The surface this binder covers on its target, a DUF3168 domain-containing protein, is mostly loop, with a little strand and helix alongside. It offers a mix of hydrophobic side chains, exposed backbone and a few charges. The binder is a helical minibinder of 88 residues.

Target sequence: MYEQIHGSMKAFVYDSLPANTFAYHDQVPEELVIPSVYYPILSINDDKTSKDHYTLLYTMVVRFFYATTDKAMQAAEKVANKIRSNGYKVHLRNEDGSESIDTIYFRRVTTAPSGVGSAQLTMIFEYQQAYVN

Starting binder: HEHEHGHENEEARKYIRKLQSQISKLLIRAGQPNISKEERKKIIEKLEEKYEELEEYVKKYSSDKHIKASVEYLKNEIKEAEELHENQ

Predicted starting complex, target first:
Amino acid sequence: MYEQIHGSMKAFVYDSLPANTFAYHDQVPEELVIPSVYYPILSINDDKTSKDHYTLLYTMVVRFFYATTDKAMQAAEKVANKIRSNGYKVHLRNEDGSESIDTIYFRRVTTAPSGVGSAQLTMIFEYQQAYVN
Amino acid sequence: HEHEHGHENEEARKYIRKLQSQISKLLIRAGQPNISKEERKKIIEKLEEKYEELEEYVKKYSSDKHIKASVEYLKNEIKEAEELHENQ
């Protein structure tokens, strides 16, 4: 489930960017090529929604690297606006790349500059799981 | 064959990183609010030289689609800066 959620979010962000944008996954390299995007590991927390249900709450902070900070912000805002125009939701992707009926729901989408030529997009989202005992 | 692929990609990426750093600095200076028209014109001329370097560069490394995308991006940034300041 983590890998499917993480992969679906990476693909959603990547598909919102120009084709063949560089992608970095583990560490931001000391020497990076622009335009590029950095995908962190997801932060995962439990968020109790009812007596018998817990919702996993995910935080993903994506960084964008462009020639100027304004351009990096435009890239971050393009993704954020796509989330907003989709009604604050995105479908999971199946292993074959097709869209699942399962849906990720966004709680918060925020953009901010993060240095010269750099911006970040903070996404907080949930995928509810039912626990039965 | 691993050595050849890795070495080729690294040299290409090293050169584009040099060009992007030079271009980014010029774009940032050209966009500063206190810059004189004369200094901005000089920066635009330097950006035109970088545009030509990008065109020559891509001929050598046209097989790397990510490098081609980076080159096209940088060329578009230069073109946008030229158009913005030519209308001033």
């Amino acid at each position: 489930m983590y890998e499917q959620i993480h992969g679906s979010m990476k693909a959603f962000v990547y598909d919102s960017l120009p084709a063949n944008t560089f992608a970095y996954h583990d560490q931001v390299p000391e020497e990076l090529v622009i335009p590029s995007v950095y995908y962190p590991i997801l932060s995962i927390n439990d968020d109790k929604t009812s007596k018998d249900h817990y919702t996993l709450l995910y935080t993903m902070v994506v960084r964008f690297f462009y020639a100027t900070t304004d351009k990096a912000m435009q890239a971050a805002e393009k993704v954020a606006n796509k989330i907003r125009s989709n009604g604050y939701k995105v479908h999971l992707r199946n292993e074959d790349g097709s869209e699942s009926i399962d849906t990720i729901y966004f709680r918060r989408v925020t953009t901010a500059p993060s240095g010269v030529g750099s911006a970040q997009l903070t996404m907080i989202f949930e995928y509810q799981q039912a626990y039965v005992n | 064959h691993e050595h050849e692929h890795g070495h080729e990609n690294e040299e290409a990426r090293k050169y584009i990183r040099k060009l992007q750093s030079q271009i980014s600095k010029l774009l940032i200076r050209a966009g500063q609010p206190n810059i004189s028209k004369e200094e901005r014109k000089k920066i635009i001329e330097k950006l035109e030289e970088k545009y030509e370097e990008l065109e020559e560069y891509v001929k050598k490394y046209s097989s790397d689609k990510h490098i081609k995308a980076s080159v096209e991006y940088l060329k578009n940034e230069i073109k946008e800066a030229e158009e913005l300041h030519e209308n001033q």

Initially, binder helix 1 lies along target residues E31 to I34, while helix 3 runs from target N20 past I34 to K71. Every structure and outcome here is a computed view of the interface, and none comes from the lab. Each trial starts from the best design so far, the parent.

Trial 1 is E80M, at a helix 3 glutamate that forms a salt bridge with target K71. The predicted outcome for engagement of the target is a large loss. The variant cannot be placed reliably, probably because neutral methionine gives up the charge pairing.

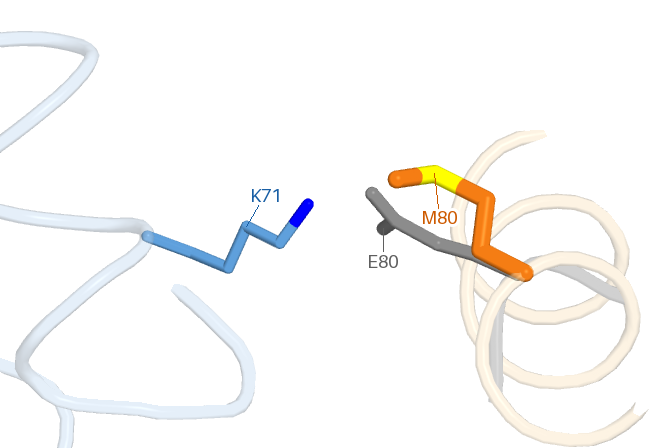
E80M laid onto the parent's pose near target K71, with the old side chain gray, the new one orange and target residues blue. These views use one predicted model apiece and draw its polar contacts as dashes; only those that persist from model to model count as bonds in the text.

Trial 2 makes the substitution L27I in helix 1, where leucine grazes target A67 and T68. The predicted outcome for binding is a decline. The pose becomes uncertain. Such light contacts do not explain this, though β-branched isoleucine may suit the helix less well.

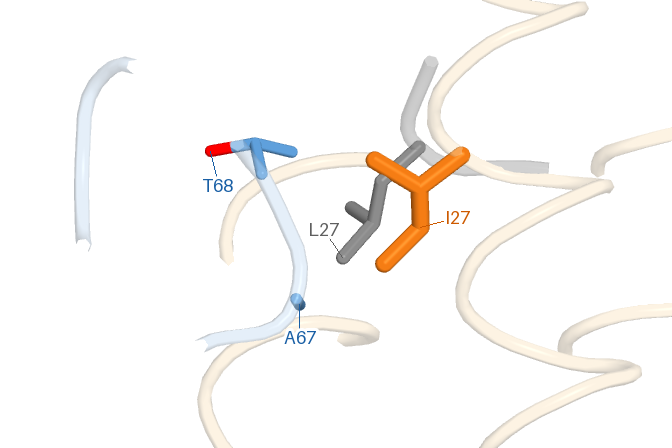
L27I beside target A67 and T68.

Trial 3, S70I, replaces a helix 3 serine that hydrogen bonds to the backbone of target I34. If it goes ahead, the parent is expected to remain the better binder. No clear pose emerges. Isoleucine cannot make that bond and may be too bulky so near the loop.

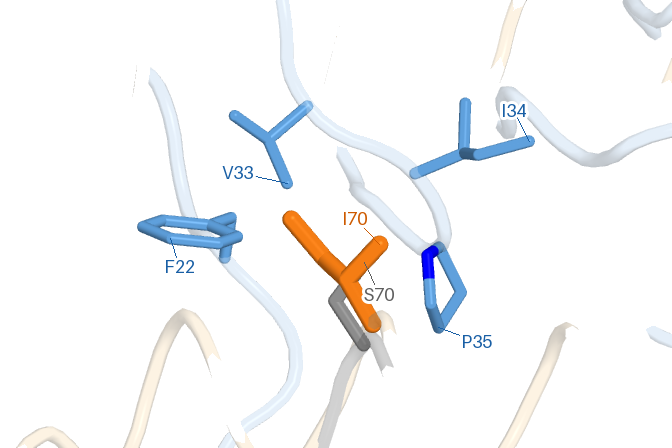
S70I on the parent's pose, with target F22, V33, I34 and P35.

Trial 4 is L74Y, at a helix 3 leucine resting against target I34. The modelled outcome is improved engagement, so this becomes the parent. Tyrosine keeps the contact and hydrogen bonds to the I34 backbone. The pose also shifts: binder S21 reaches target E31 and the L32 backbone, and binder S24 meets V33, while binder R13 leaves target F22 and V33, and binder R17 leaves E31. The gain may come from a larger ring reseating the helices.

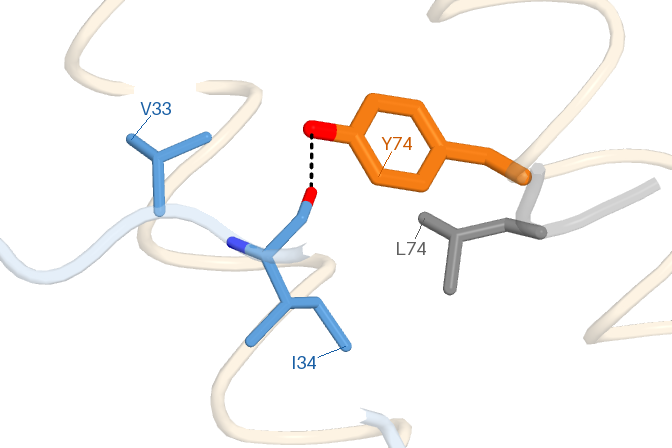
L74Y beside target V33 and I34.

Trial 5 makes two substitutions, Y73W/E80D. Binder Y73 lies against target I34 and P35, and E80 pairs with target K71. Predicted binding improves, and both are carried forward. W73 keeps those contacts and adds target N20 and Y66, while D80 retains the salt bridge, although binder Y74 loses its packing against I34. The broader indole is a plausible cause, but neither substitution is tested alone.

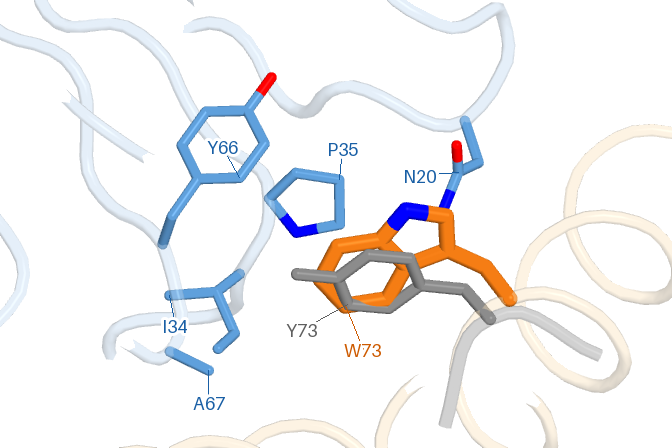
Y73W among target N20, I34, P35, Y66 and A67.

Trial 6 is L27R/I28T/H66F/S70A. Binder L27 and I28 now sit against target I34, with I28 also reaching A67. Binder H66 skims target A19 and N20, and S70 skims N20. With these substitutions, the parent is predicted to be much the better binder. The variant finds no dependable placement. Putting polar groups around target I34 could be responsible, but the four effects cannot be separated.

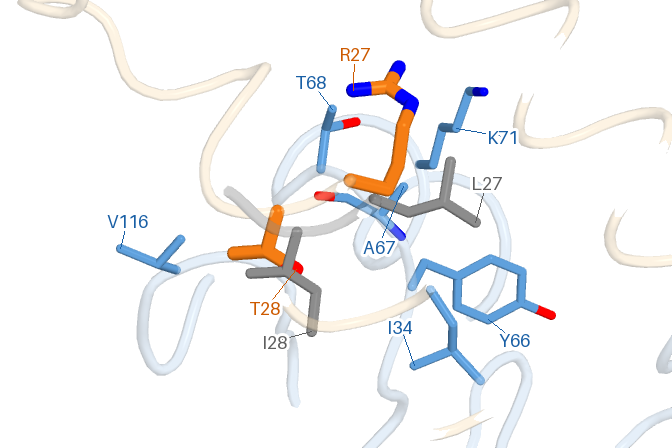
I28T and L27R on the parent's pose, near target I34, Y66, A67 and T68.

Trial 7 is L27P, changing only that leucine beside target I34. The computed outcome is a large loss of engagement, with no settled pose. Proline lacks the amide hydrogen a helix needs, so it probably distorts helix 1.

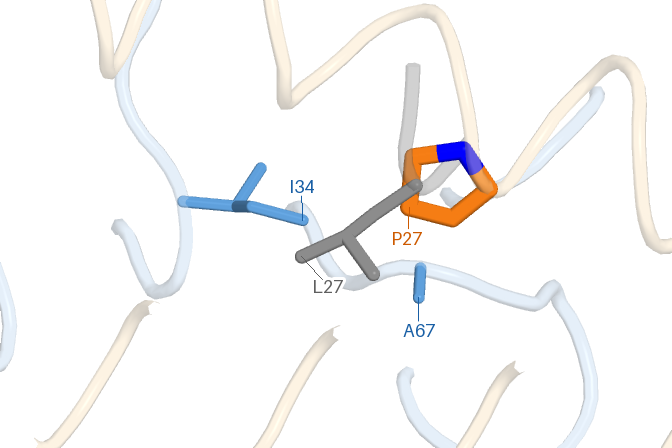
L27P on the parent's pose, beside target I34 and A67.

Trial 8 introduces E77L, where the helix 3 glutamate lies along target K71 and forms a salt bridge with it. Predicted binding declines sharply, and the binder's position is unresolved. Leucine could still touch the lysine's aliphatic stem, so the missing charge is the likelier problem.

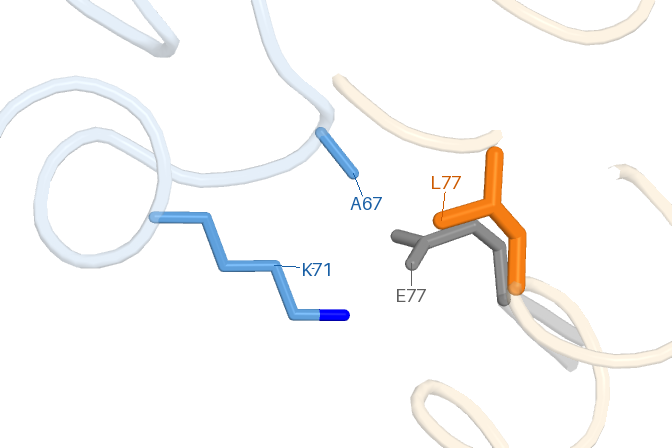
E77L on the parent's pose, near target A67 and K71.

Trial 9 is I28P/Y74R. Binder I28 contacts target I34 and A67, and Y74 bonds to the target's I34 backbone. If both go ahead, the parent is expected to bind far better. No trustworthy pose results. A proline within helix 1 is suspect, though losing the aromatic ring may contribute.

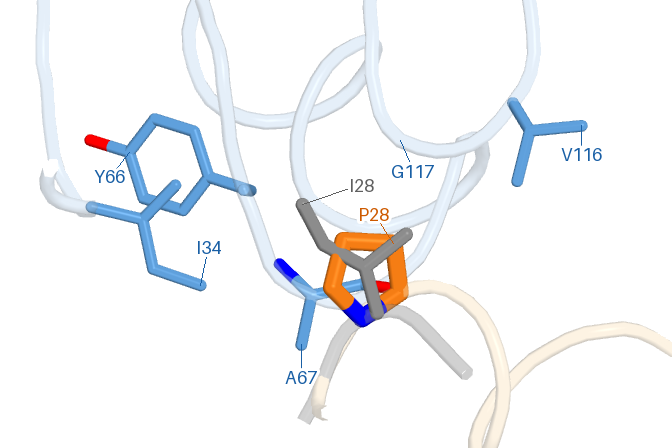
I28P on the parent's pose, near target I34, Y66 and A67.

Trial 10, Y74F, removes just the hydroxyl from the tyrosine bonded to target I34. The predicted outcome is essentially no change, and the parent keeps Y74. Phenylalanine only brushes target V33 and I34. This suggests that the hydrogen bond is dispensable here and that the ring's size or shape matters more.

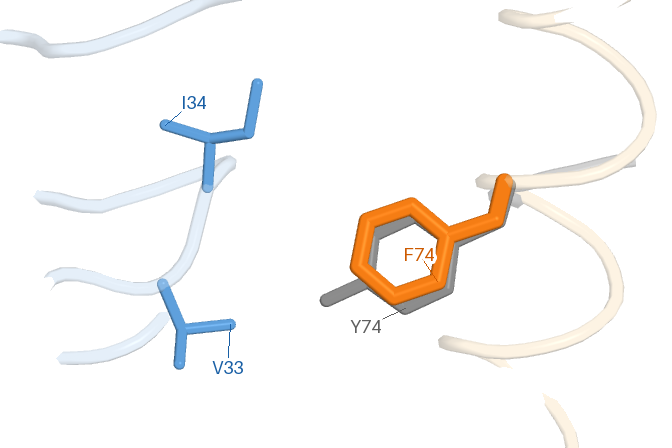
Y74F beside target V33 and I34.

Trial 11 changes two neighbours, W73H/Y74L. The tryptophan spans target N20, I34, P35 and Y66, and the tyrosine bonds to the I34 backbone. The modelled outcome for binding is a steep decline, without a well-defined pose. Histidine probably covers less of this patch, but the return to leucine may share the blame.

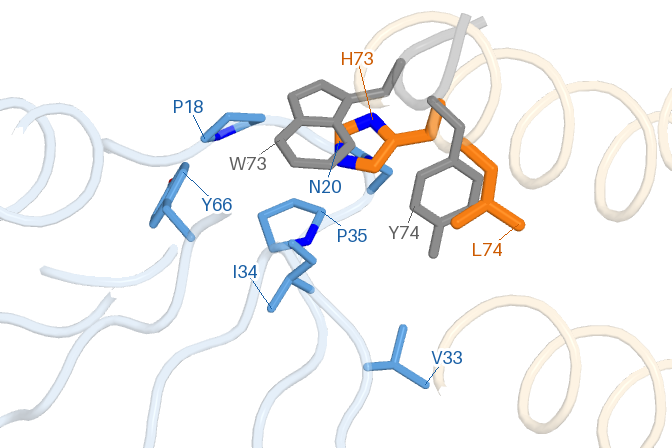
W73H/Y74L on the parent's pose, near target N20, I34, P35 and Y66.

Trial 12 is R17I/I28K/H66N/Y74A. In order, the old residues contact target F22 and V33, rest on I34 and A67, graze A19 and N20, and bond to the I34 backbone. Against this variant, the parent is predicted to be far the better binder. New contacts cannot be assigned reliably. A charge beside target I34 and the loss of the ring at binder position 74 are both plausible causes.

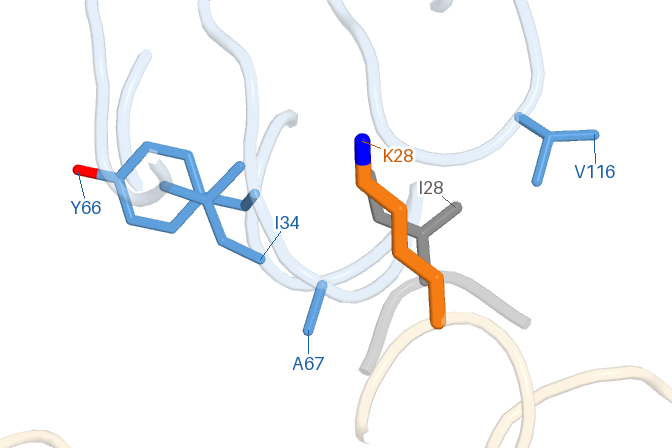
I28K near target I34, Y66, A67 and V116.

Trial 13, E77D, shortens a side chain that lies against target K71 and pairs with its charge. The computed outcome for engagement is a large loss, leaving the pose in doubt. Since the charge is preserved, position 77 seems to need glutamate's reach, or its greater preference for a helix.

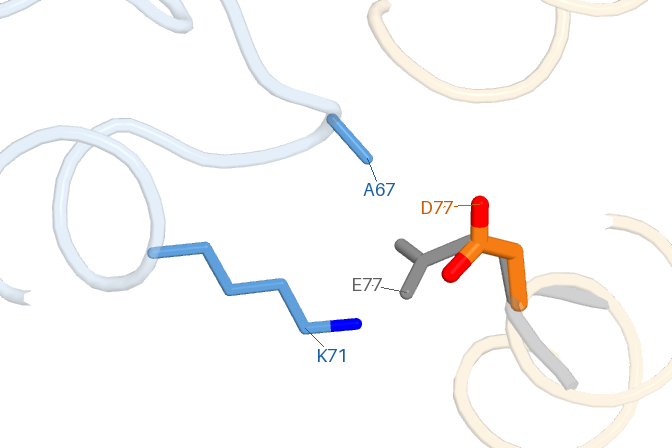
E77D on the parent's pose, near target A67 and K71.

Trial 14 makes the substitution A69G in helix 3, where alanine has a glancing contact with target N20. Predicted binding is about unchanged, and A69 stays. Glycine touches N20 just as lightly, so the methyl group apparently adds little in this parent.

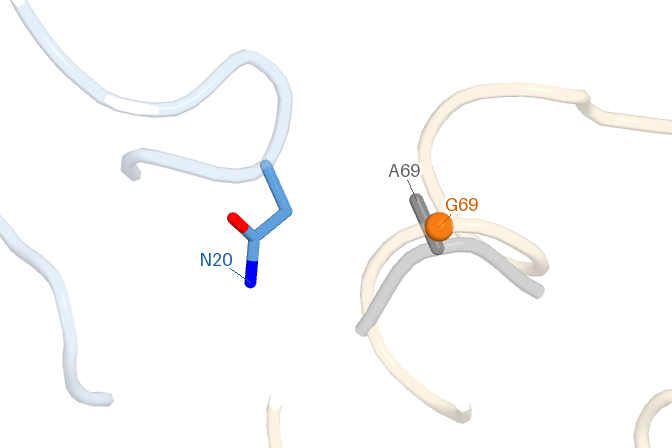
A69G beside target N20.

Trial 15 is G31F/E77A. Binder G31, in helix 1, only just reaches target A67 and T68, while E77 pairs with target K71. If these go ahead, the parent is expected to remain much the stronger binder. F31 settles against A67 and T68, but A77 makes no lasting contact, and binder D80 loses its salt bridge too. Losing both links to target K71 probably outweighs anything the ring adds.

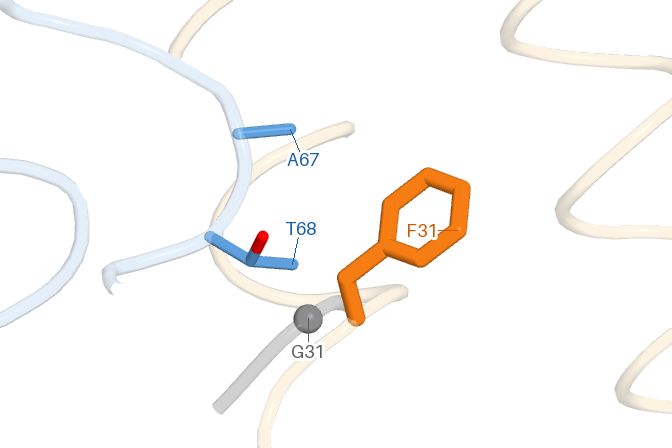
G31F beside target A67 and T68.

Trial 16 is R17Y, at a helix 1 arginine lying across target F22 and V33. The predicted outcome for engagement is an improvement, making this the parent. Tyrosine keeps both contacts, adds target E31, and hydrogen bonds to target Y24 and the E31 backbone. A rigid ring with a polar tip seems well suited to a hydrophobic patch with a polar rim.

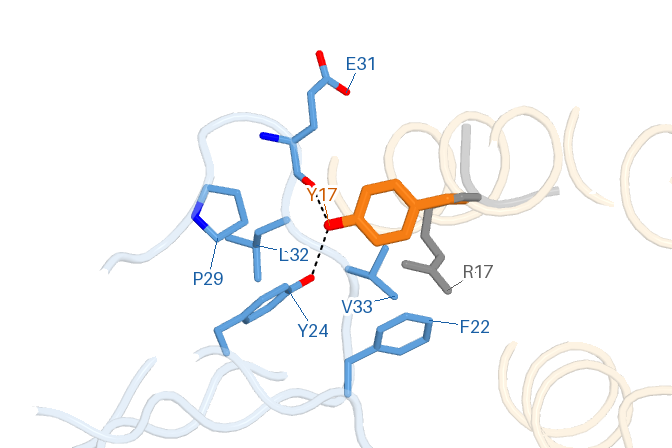
R17Y among target F22, Y24, E31 and V33.

Trial 17 introduces Q20H/S21Y/G31Y/S70A. Binder Q20 contacts target F22 and V33, and S21 contacts target E31. Binder G31 skims target A67 and T68, and S70 skims target N20. Modelled binding improves, and all four are kept. H20 and Y21 retain their predecessors' partners, Y31 covers target A67, T68 and K71, and A70 sits against N20. Binder A69 also closes onto target A19 and N20, and W73 reaches target P18. Broader packing probably explains the gain, but no single substitution can be credited.

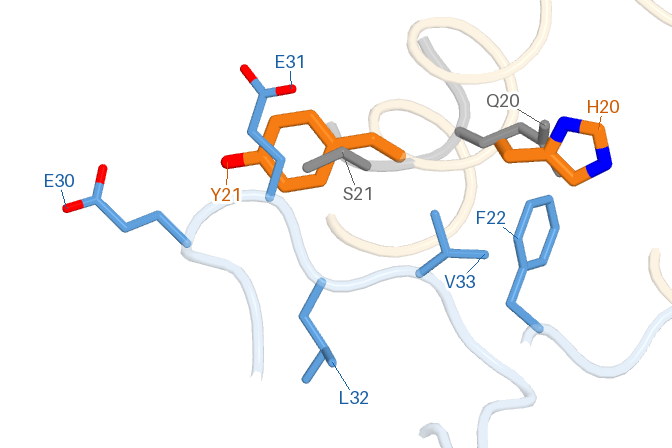
S21Y and Q20H near target F22, E31, L32 and V33.

Trial 18 is H66T. In this parent, the helix 3 histidine rests against target N20 and F22 and hydrogen bonds to the backbone of N20 and T21. If threonine goes in, the parent is predicted to bind far better. T66 merely grazes target A19 and N20. Binder Y17 also loses both its hydrogen bonds, although Y21 gains one to target E31. Threonine is probably too short to hold this loop, with effects that spread to helix 1.

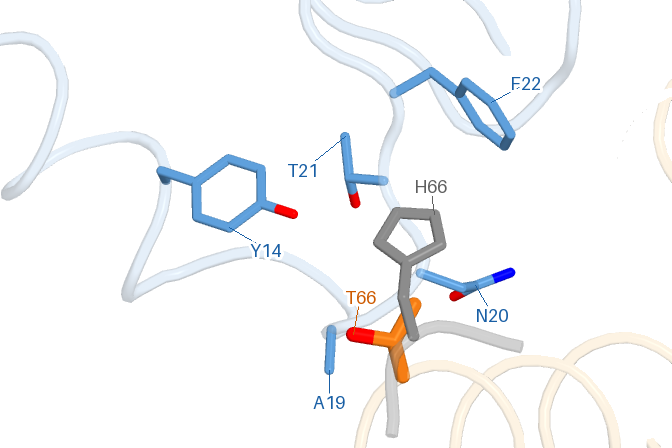
H66T near target A19, N20, T21 and F22.

The best design overall comes from trial 17 and carries R17Y/Q20H/S21Y/G31Y/S70A/Y73W/L74Y/E80D. It is predicted to bind far better than the starting design, and its interface is modelled with confidence.

Final binder: HEHEHGHENEEARKYIYKLHYQISKLLIRAYQPNISKEERKKIIEKLEEKYEELEEYVKKYSSDKHIKAAVEWYKNEIKDAEELHENQ

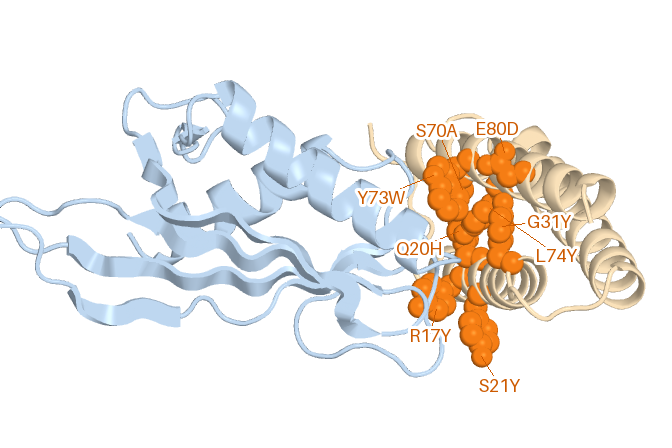
The final complex, with the target pale blue, the binder pale orange and side chains that differ from the start as orange spheres.

For this target, the predictions favor a binder that surrounds the V33 and I34 loop with hydrophobic and aromatic side chains. On the binder, that means leucine at 27, isoleucine at 28, a broad ring such as tryptophan at 73, and tyrosine or phenylalanine at 74. Tyrosine at 17 and histidine at 66 are favored around target F22, where each combines packing with hydrogen bonds to exposed backbone. Rings at binder positions 20, 21 and 31 and a small residue at 70 also fit, though the evidence for 20, 21, 28, 31 and 73 comes only from combined substitutions.

The predictions also favor two acids facing target K71: glutamate specifically at binder position 77, and aspartate or glutamate at 80. They argue against neutralizing either acid, putting proline into the contacting stretch of helix 1, or using isoleucine at 27 or 70 or threonine at 66. More tentatively, they disfavor charged or polar side chains at 27 and 28.